Designing a minibinder against a DUF493 domain-containing protein

The target, a DUF493 domain-containing protein from unclassified Spirochaetota: MKEIDKMEEKRAIPTMTEVTEGLEYPVEFELRVIHVLAEGPALTAELARLLSERGASLETPRALPSSSAKYGRLACRVRFEDKDGLYAAYAAIGGLPGVKAVL

The starting binder, 83 residues long: GISEAEIFKEIIIYAMSGIAKASDEDDIKEKAKEYRERFEDLFEEFFEKSGFEFSPEEQPEIAEFIIKMHQQIRKKIKKSKSQ

Co-folded model of the target and the binder:
Amino acid sequence: MKEIDKMEEKRAIPTMTEVTEGLEYPVEFELRVIHVLAEGPALTAELARLLSERGASLETPRALPSSSAKYGRLACRVRFEDKDGLYAAYAAIGGLPGVKAVL
Amino acid sequence: GISEAEIFKEIIIYAMSGIAKASDEDDIKEKAKEYRERFEDLFEEFFEKSGFEFSPEEQPEIAEFIIKMHQQIRKKIKKSKSQ
Repeated sequence: MKEIDKMEEKRAIPTMTEVTEGLEYPVEFELRVIHVLAEGPALTAELARLLSERGASLETPRALPSSSAKYGRLACRVRFEDKDGLYAAYAAIGGLPGVKAVL
Repeated sequence: GISEAEIFKEIIIYAMSGIAKASDEDDIKEKAKEYRERFEDLFEEFFEKSGFEFSPEEQPEIAEFIIKMHQQIRKKIKKSKSQ
């Protein structure tokens, strides 16, 4: 709730045009996975395999610190050559057991 | 549903606008880390309490917003450093 009140003051900083401009590929960024905590070790291994097979992995996936008692976070630096590759990878990761979000 | 996804997108835009005010690359990295961790904490809380889930199409869309905002911010900082 408090964050929404602040959003009214901040609407002018990025324009809608700047946010909606097409994304230029290739892209390189840190992909994040939020997951059921217990599934972390298996998901780390599967994420590494899945991204490596697609040629997208730039590092070995790693667990991040998390204050949550229920959810873990994985990070992996990735590179995607086009939108189709990014969307396909997200769909594949999202289908893994225990994944709550791919960001 | 849909309104919750729009709220998340507005929170991302808000967080990225704070990053856009950063003075240098180290400040960008620190602010991005702070806002991303806060956003992920809020997202986990929504998941736990409401059962909210992004659709498969929304998750990569949000990632694209984040990536694009970082690219735009880096371009703006690079221009200001070359003065």

The site has two adjoining parts. Binder helix 2 lies over the target's strands, where R32 and R73 offer positive charge beside I34, Y71 and A101. Binder helix 3 runs past the target's Y87 and Y90 toward V19, L23 and P14. All the structures here are models, so every effect on binding is a prediction, not a measurement.

1. The E37D and E61Y variant probably binds less strongly than the starting design. Binder E37 in helix 2 only grazes target R73, and binder E61 in helix 3 only grazes target Y87. The variant cannot be placed reliably on the target, and such marginal contacts don't explain the loss.

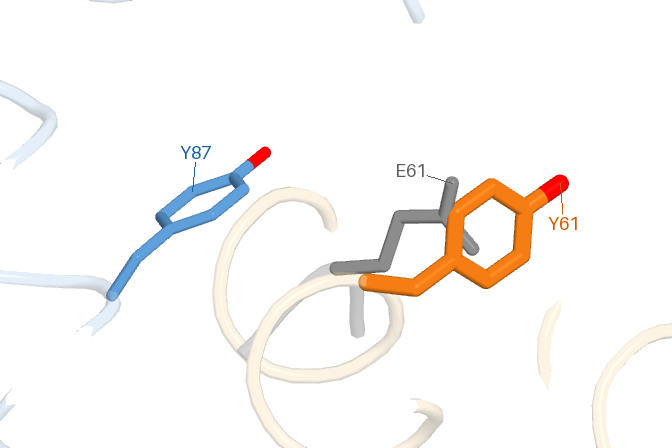
E61Y near target Y87, with the old side chain gray, the new one orange and target residues blue. Dashes in these pictures mark polar contacts in a single prediction; the discussion ignores those that don't recur across predictions.

2. When you put E10L and E44Q into the binder, predicted affinity falls. Binder E10 in helix 1 hardly reaches target M7, whereas E44 in helix 2 rests on target Y71 and forms a salt bridge with R73. Glutamine cannot keep that charge pairing, but with no dependable model of the complex, the cause stays open.

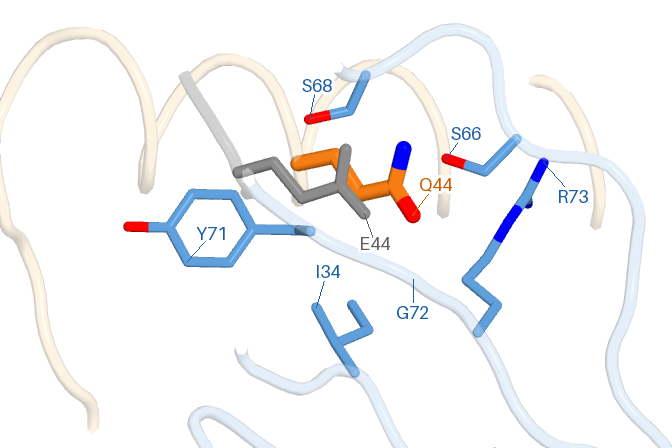
E44Q among target I34, Y71 and R73.

3. Now, when it comes to I13K and K68F, predicted binding gets better. In helix 3, binder K68 lies against target V19 and E21 and hydrogen-bonds to the backbone of E21 and G22. Phenylalanine trades those bonds for a seat on target P14, V19, G22 and L23, a largely nonpolar patch that plausibly suits a ring. In helix 1, binder position 13 lets go of target P14, and the whole binder shifts. Both changes are carried forward.

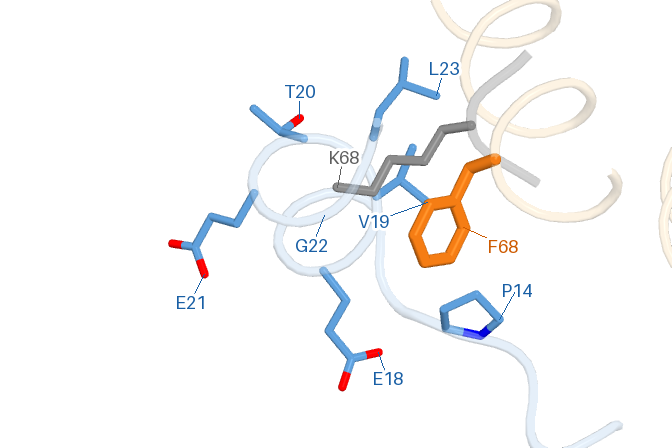
K68F with target P14, V19, G22 and L23.

4. The F8L, M16K and Q71E variant probably binds far less strongly than the best design so far. Binder F8 in helix 1 touches target E3, and binder M16, in a loop, touches target I13. Binder Q71 in helix 3 hydrogen-bonds to the backbone of target E24, so a glutamate there could be repelled by that acidic residue. No reliable arrangement emerges to check this.

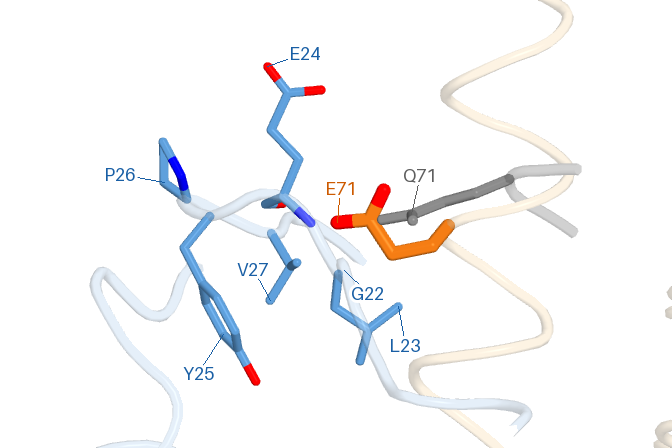
Q71E beside target L23, E24 and Y25.

5. When you put E44A, E61R and F68I into the binder, predicted affinity falls sharply. Alanine at 44 gives up target I34 and R73 and only brushes Y71. Arginine at 61 loosens the contact with target Y87. Isoleucine at 68 keeps target V19, G22 and L23 but misses P14, which binder F65 also loses as the binder shifts. Shorter side chains at 44 and 68 seem to leave both parts of the site underfilled.

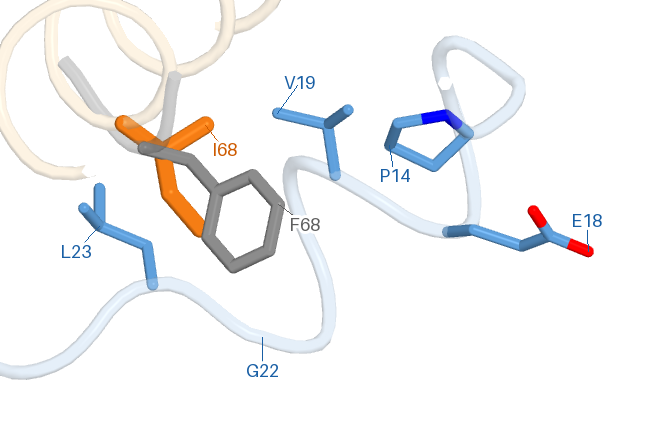
F68I with target P14, V19, G22 and L23.

6. Now, when it comes to F47M, I67Q and Q72K, predicted binding improves. Methionine at 47 in helix 2 covers target Y71 and K100 as phenylalanine did. In helix 3, glutamine at 67 keeps target F29 but releases L23 and V27, and lysine at 72 just reaches target A12. The contacts offer no clear reason for the gain. All three changes join the best design so far.

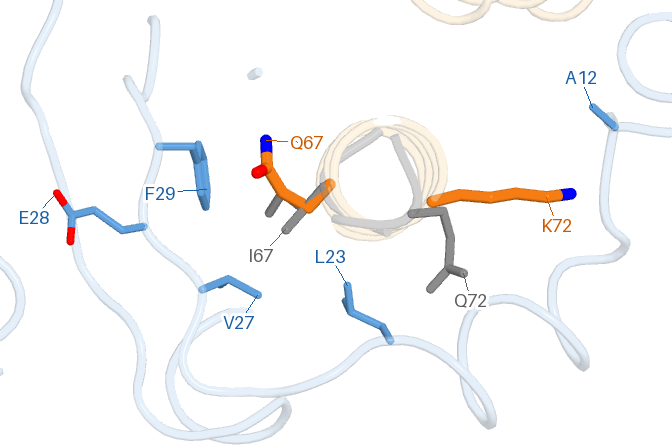
I67Q and Q72K with target A12, L23, V27 and F29.

7. The E40D, M47K and E61R variant probably binds much less strongly. Aspartate at 40 in helix 2 still pairs with target R32 and R73 but no longer lies against them. Lysine at 47 loses target K100, perhaps through charge repulsion, and nearly loses Y71, while binder E48 parts from target K70. Arginine at 61 adds target Y87 to its M16 contact, so I suspect the damage lies along helix 2.

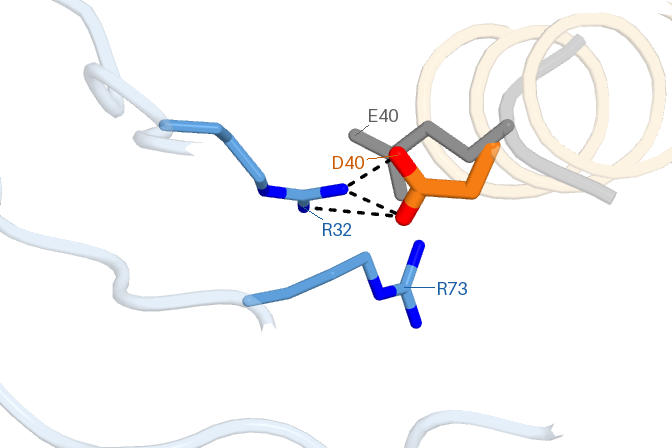
E40D with target R32 and R73, the old binder laid onto the new pose.

8. When you put F43W, P60I and Q67Y into the binder, predicted affinity drops steeply. Each position is already in contact: binder F43 in helix 2 with target I34 and A101, P60 in helix 3 with target Y87 and Y90, and Q67 with target F29. Every replacement is larger, so crowding is plausible, but the model cannot settle on a placement and no one change can be blamed.

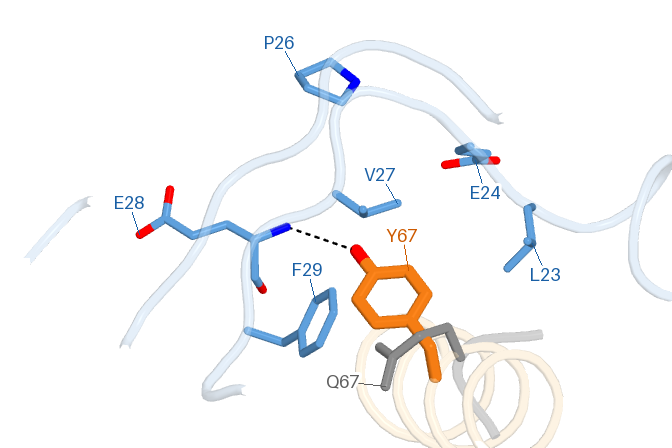
Q67Y near target L23, V27 and F29.

9. Now, when it comes to E48L and E53R, predicted binding gets worse. Binder E48 in helix 2 forms a salt bridge with target K70, and binder E53 in the following loop forms one with target K100. Leucine moves onto target Y71, arginine finds no lasting partner, and the binder shifts. This lysine-bearing edge of the target appears to prefer acidic neighbors.

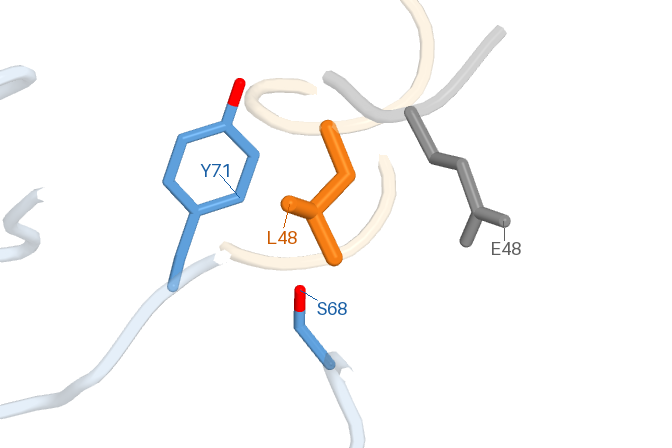
E48L with target S68 and Y71, the old binder laid onto the new pose.

10. The K13I, R36M and K76D variant probably binds about as strongly. Methionine at 36 in helix 2 stays against target R32, shedding arginine's like-charge repulsion but also its hydrogen bond to the backbone of target E30; these effects may cancel. The binder's new isoleucine at 13 touches target I13, and binder position 76 stays clear of the target. None of the changes is kept.

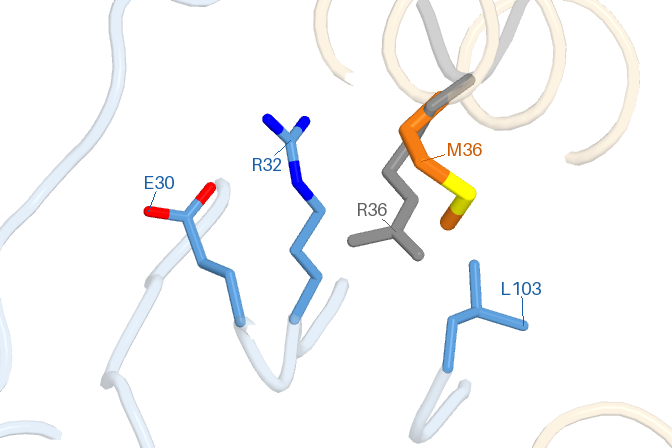
R36M with target E30, R32 and L103.

11. When you put K13P, E37D and F68Y into the binder, predicted affinity holds about level. Tyrosine at 68 covers the same target P14, V19, G22 and L23 as phenylalanine, suggesting that either ring fits. Proline at 13 touches target I13, and aspartate at 37 pairs with target R32, while binder E48 loses its bridge to target K70. The best design so far stands.

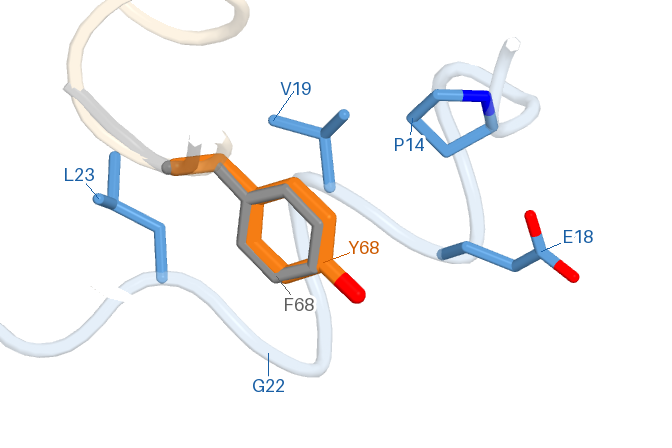
F68Y with target P14, V19, G22 and L23.

12. Now, when it comes to K9L, M16G and E61K, predicted binding gets better. Binder positions 9, in helix 1, and 16, in the loop, have no persistent target contact before or after. Lysine at 61 leans on target M16 just as glutamate did. The contacts don't explain this gain, which might involve the binder's own fold or overall charge. All three changes are carried forward.

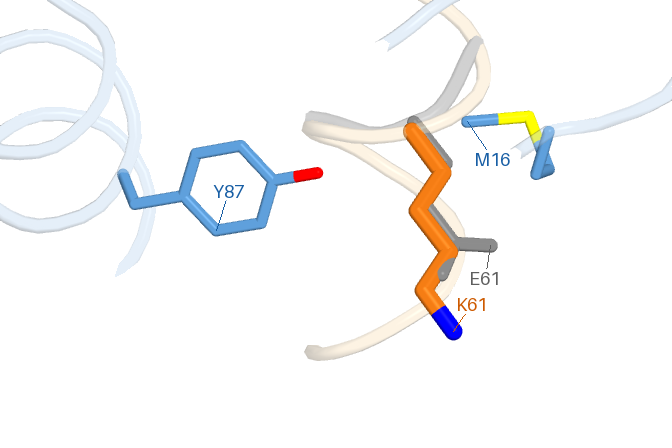
E61K with target M16 and Y87.

13. The I12A, F43A and F65G variant probably binds far less strongly. Alanine at 12 in helix 1 loses target I13. Alanine at 43 loses target A101 and hardly reaches I34. Glycine at 65 gives up target I13 and P14, and may also destabilize helix 3. Stripping hydrophobic bulk from both parts of the interface is the likely cost.

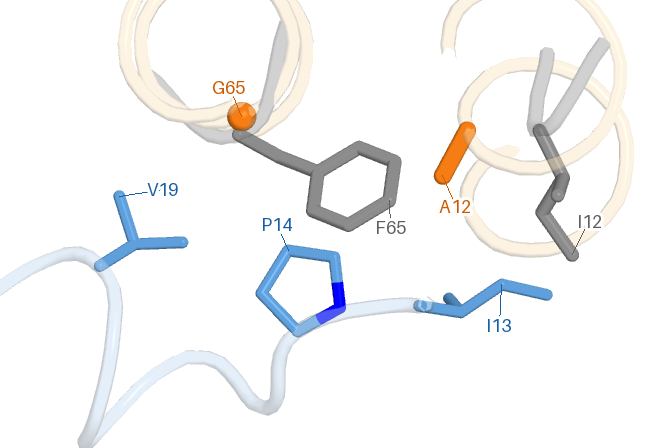
F65G and I12A with target I13, P14 and V19.

14. When you put E40D and E48L into the binder, predicted affinity falls a long way. The shorter aspartate at 40 keeps its salt bridge to target R32 but loses the one to R73, along with the I34 contact. Leucine at 48 abandons target K70 for I34 and Y71, while binder F43 leaves target I34, and binder E44 and M47 leave Y71. Each change has now appeared in two losing variants, though never alone.

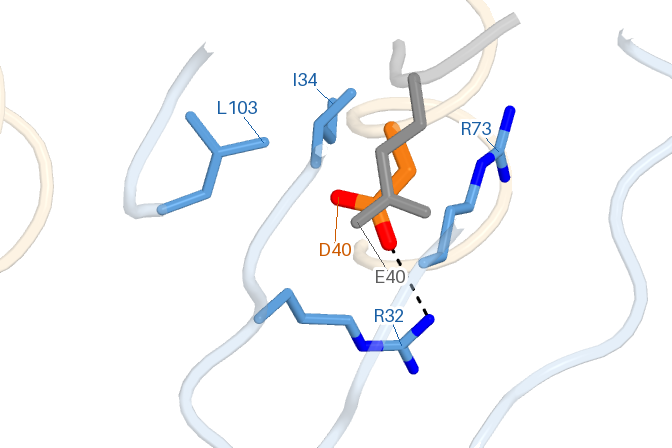
E40D with target R32, I34, R73 and L103.

15. Now, when it comes to K33E and E44I, predicted binding improves. In helix 2, binder K33 has no steady partner, but glutamate there pairs with target R32, despite sitting near acidic E30. Isoleucine at 44 gives up the salt bridge to target R73 and nestles against I34, Y71 and R73. Binder D41 also loses its bridge to R73, while binder E37 gains bridges to R32 and R73. Position 44 may be best served by nonpolar bulk, which glutamine and alanine lack, when nearby acids satisfy the arginines. Both changes are kept.

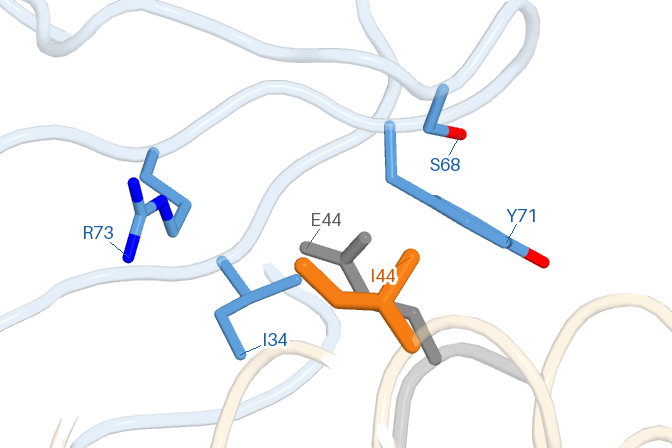
E44I among target I34, Y71 and R73.

16. The A20L and A63S variant probably binds much less strongly. Leucine at 20, in a binder loop, gains a contact with target A12. Serine at 63 in helix 3 stays against target Y90, as alanine did, and adds a hydrogen bond to it. Yet binder E37 loses its bridges to target R32 and R73, and the new bond may not repay the cost of enclosing a hydroxyl.

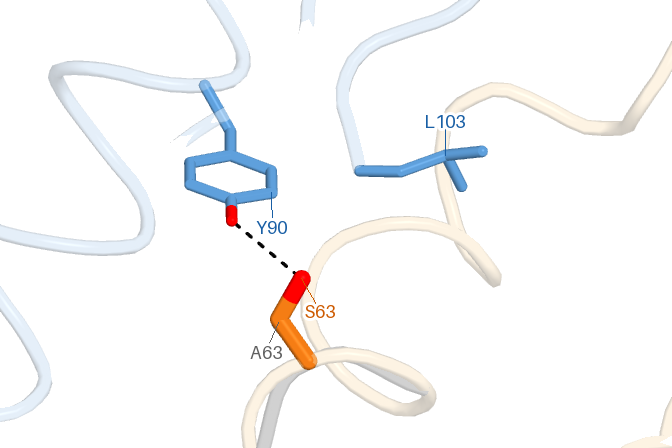
A63S with target Y90 and L103.

17. When you put P56L, A63S and K76R into the binder, predicted affinity falls sharply. In helix 3, leucine at 56 gains a contact with target G94, and position 76 remains out of touch with the target. Serine at 63 again hydrogen-bonds to target Y90, while binder E53 and F54 slip off target K100 and L103, respectively. A63S is common to this large loss and the previous one, making it the main suspect.

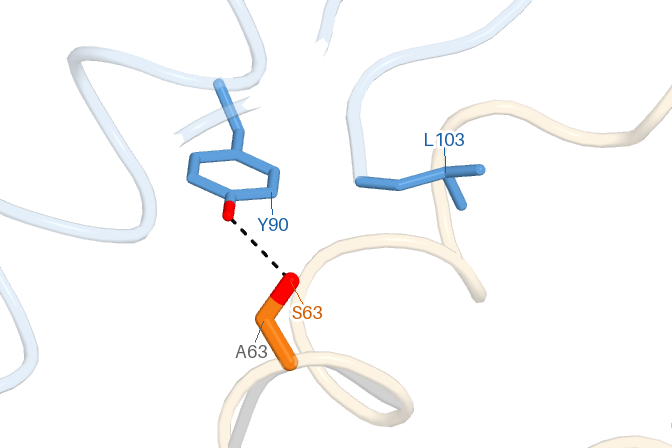
A63S with target Y90 and L103.

18. Now, when it comes to F54M, P56L and P60I, predicted binding stays about where it was. Methionine at 54, in the binder's loop, only skims target L103, where phenylalanine sat firmly. Leucine at 56 picks up target Y90 and A91, and isoleucine at 60 keeps proline's hold on target Y87 and Y90. Gains and losses may balance, and nothing is kept. P56L and P60I look tolerable here, which shifts suspicion in variants 17 and 8 toward the changes that accompanied them.

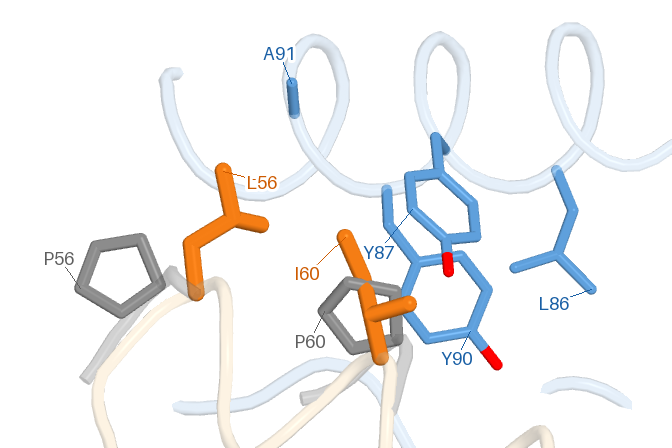
P60I and P56L with target L86, Y87, Y90 and A91.

The best design overall is variant 15, which carries K9L, I13K, M16G, K33E, E44I, F47M, E61K, I67Q, K68F and Q72K. It is predicted to bind far better than the start, with a confidently modeled interface.

Its sequence: GISEAEIFLEIIKYAGSGIAKASDEDDIKEKAEEYRERFEDLFIEFMEKSGFEFSPEEQPKIAEFIQFMHQKIRKKIKKSKSQ

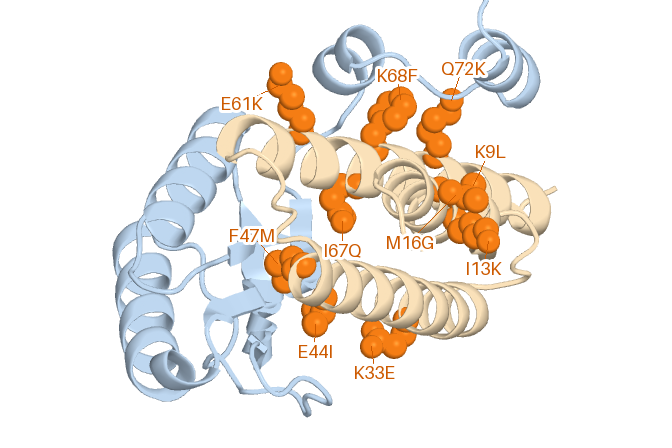
The final complex, with the target pale blue, the binder pale orange and side chains that differ from the start as orange spheres.

So what does this target want? The changes came in groups, so preferences at single positions are inferences. On helix 2, the predictions favor acids at binder 33, 37 and 40 facing target R32 and R73, with the longer glutamate at 40. Beside these, they favor hydrophobic F43, I44 and M47 over the target surface formed by I34, Y71, A101 and L103. Glutamates at binder 48 and 53 suit the edge bearing target S68, K70 and K100.

On helix 3, the predictions favor an aromatic ring at binder 68 over target P14, V19, G22 and L23, with binder F65 next to it. Against target Y90, they favor alanine at 63 and proline or isoleucine at 60. Binder Q59, E64 and Q71 retain hydrogen bonds to target V102, to Y25 and Y87, and to E24, respectively.

The predictions argue against shrinking binder 40, 43, 44, 65 or 68, placing positive charge at 47 or 53 near target K100, and putting leucine at 48, serine at 63 or an acid at 71.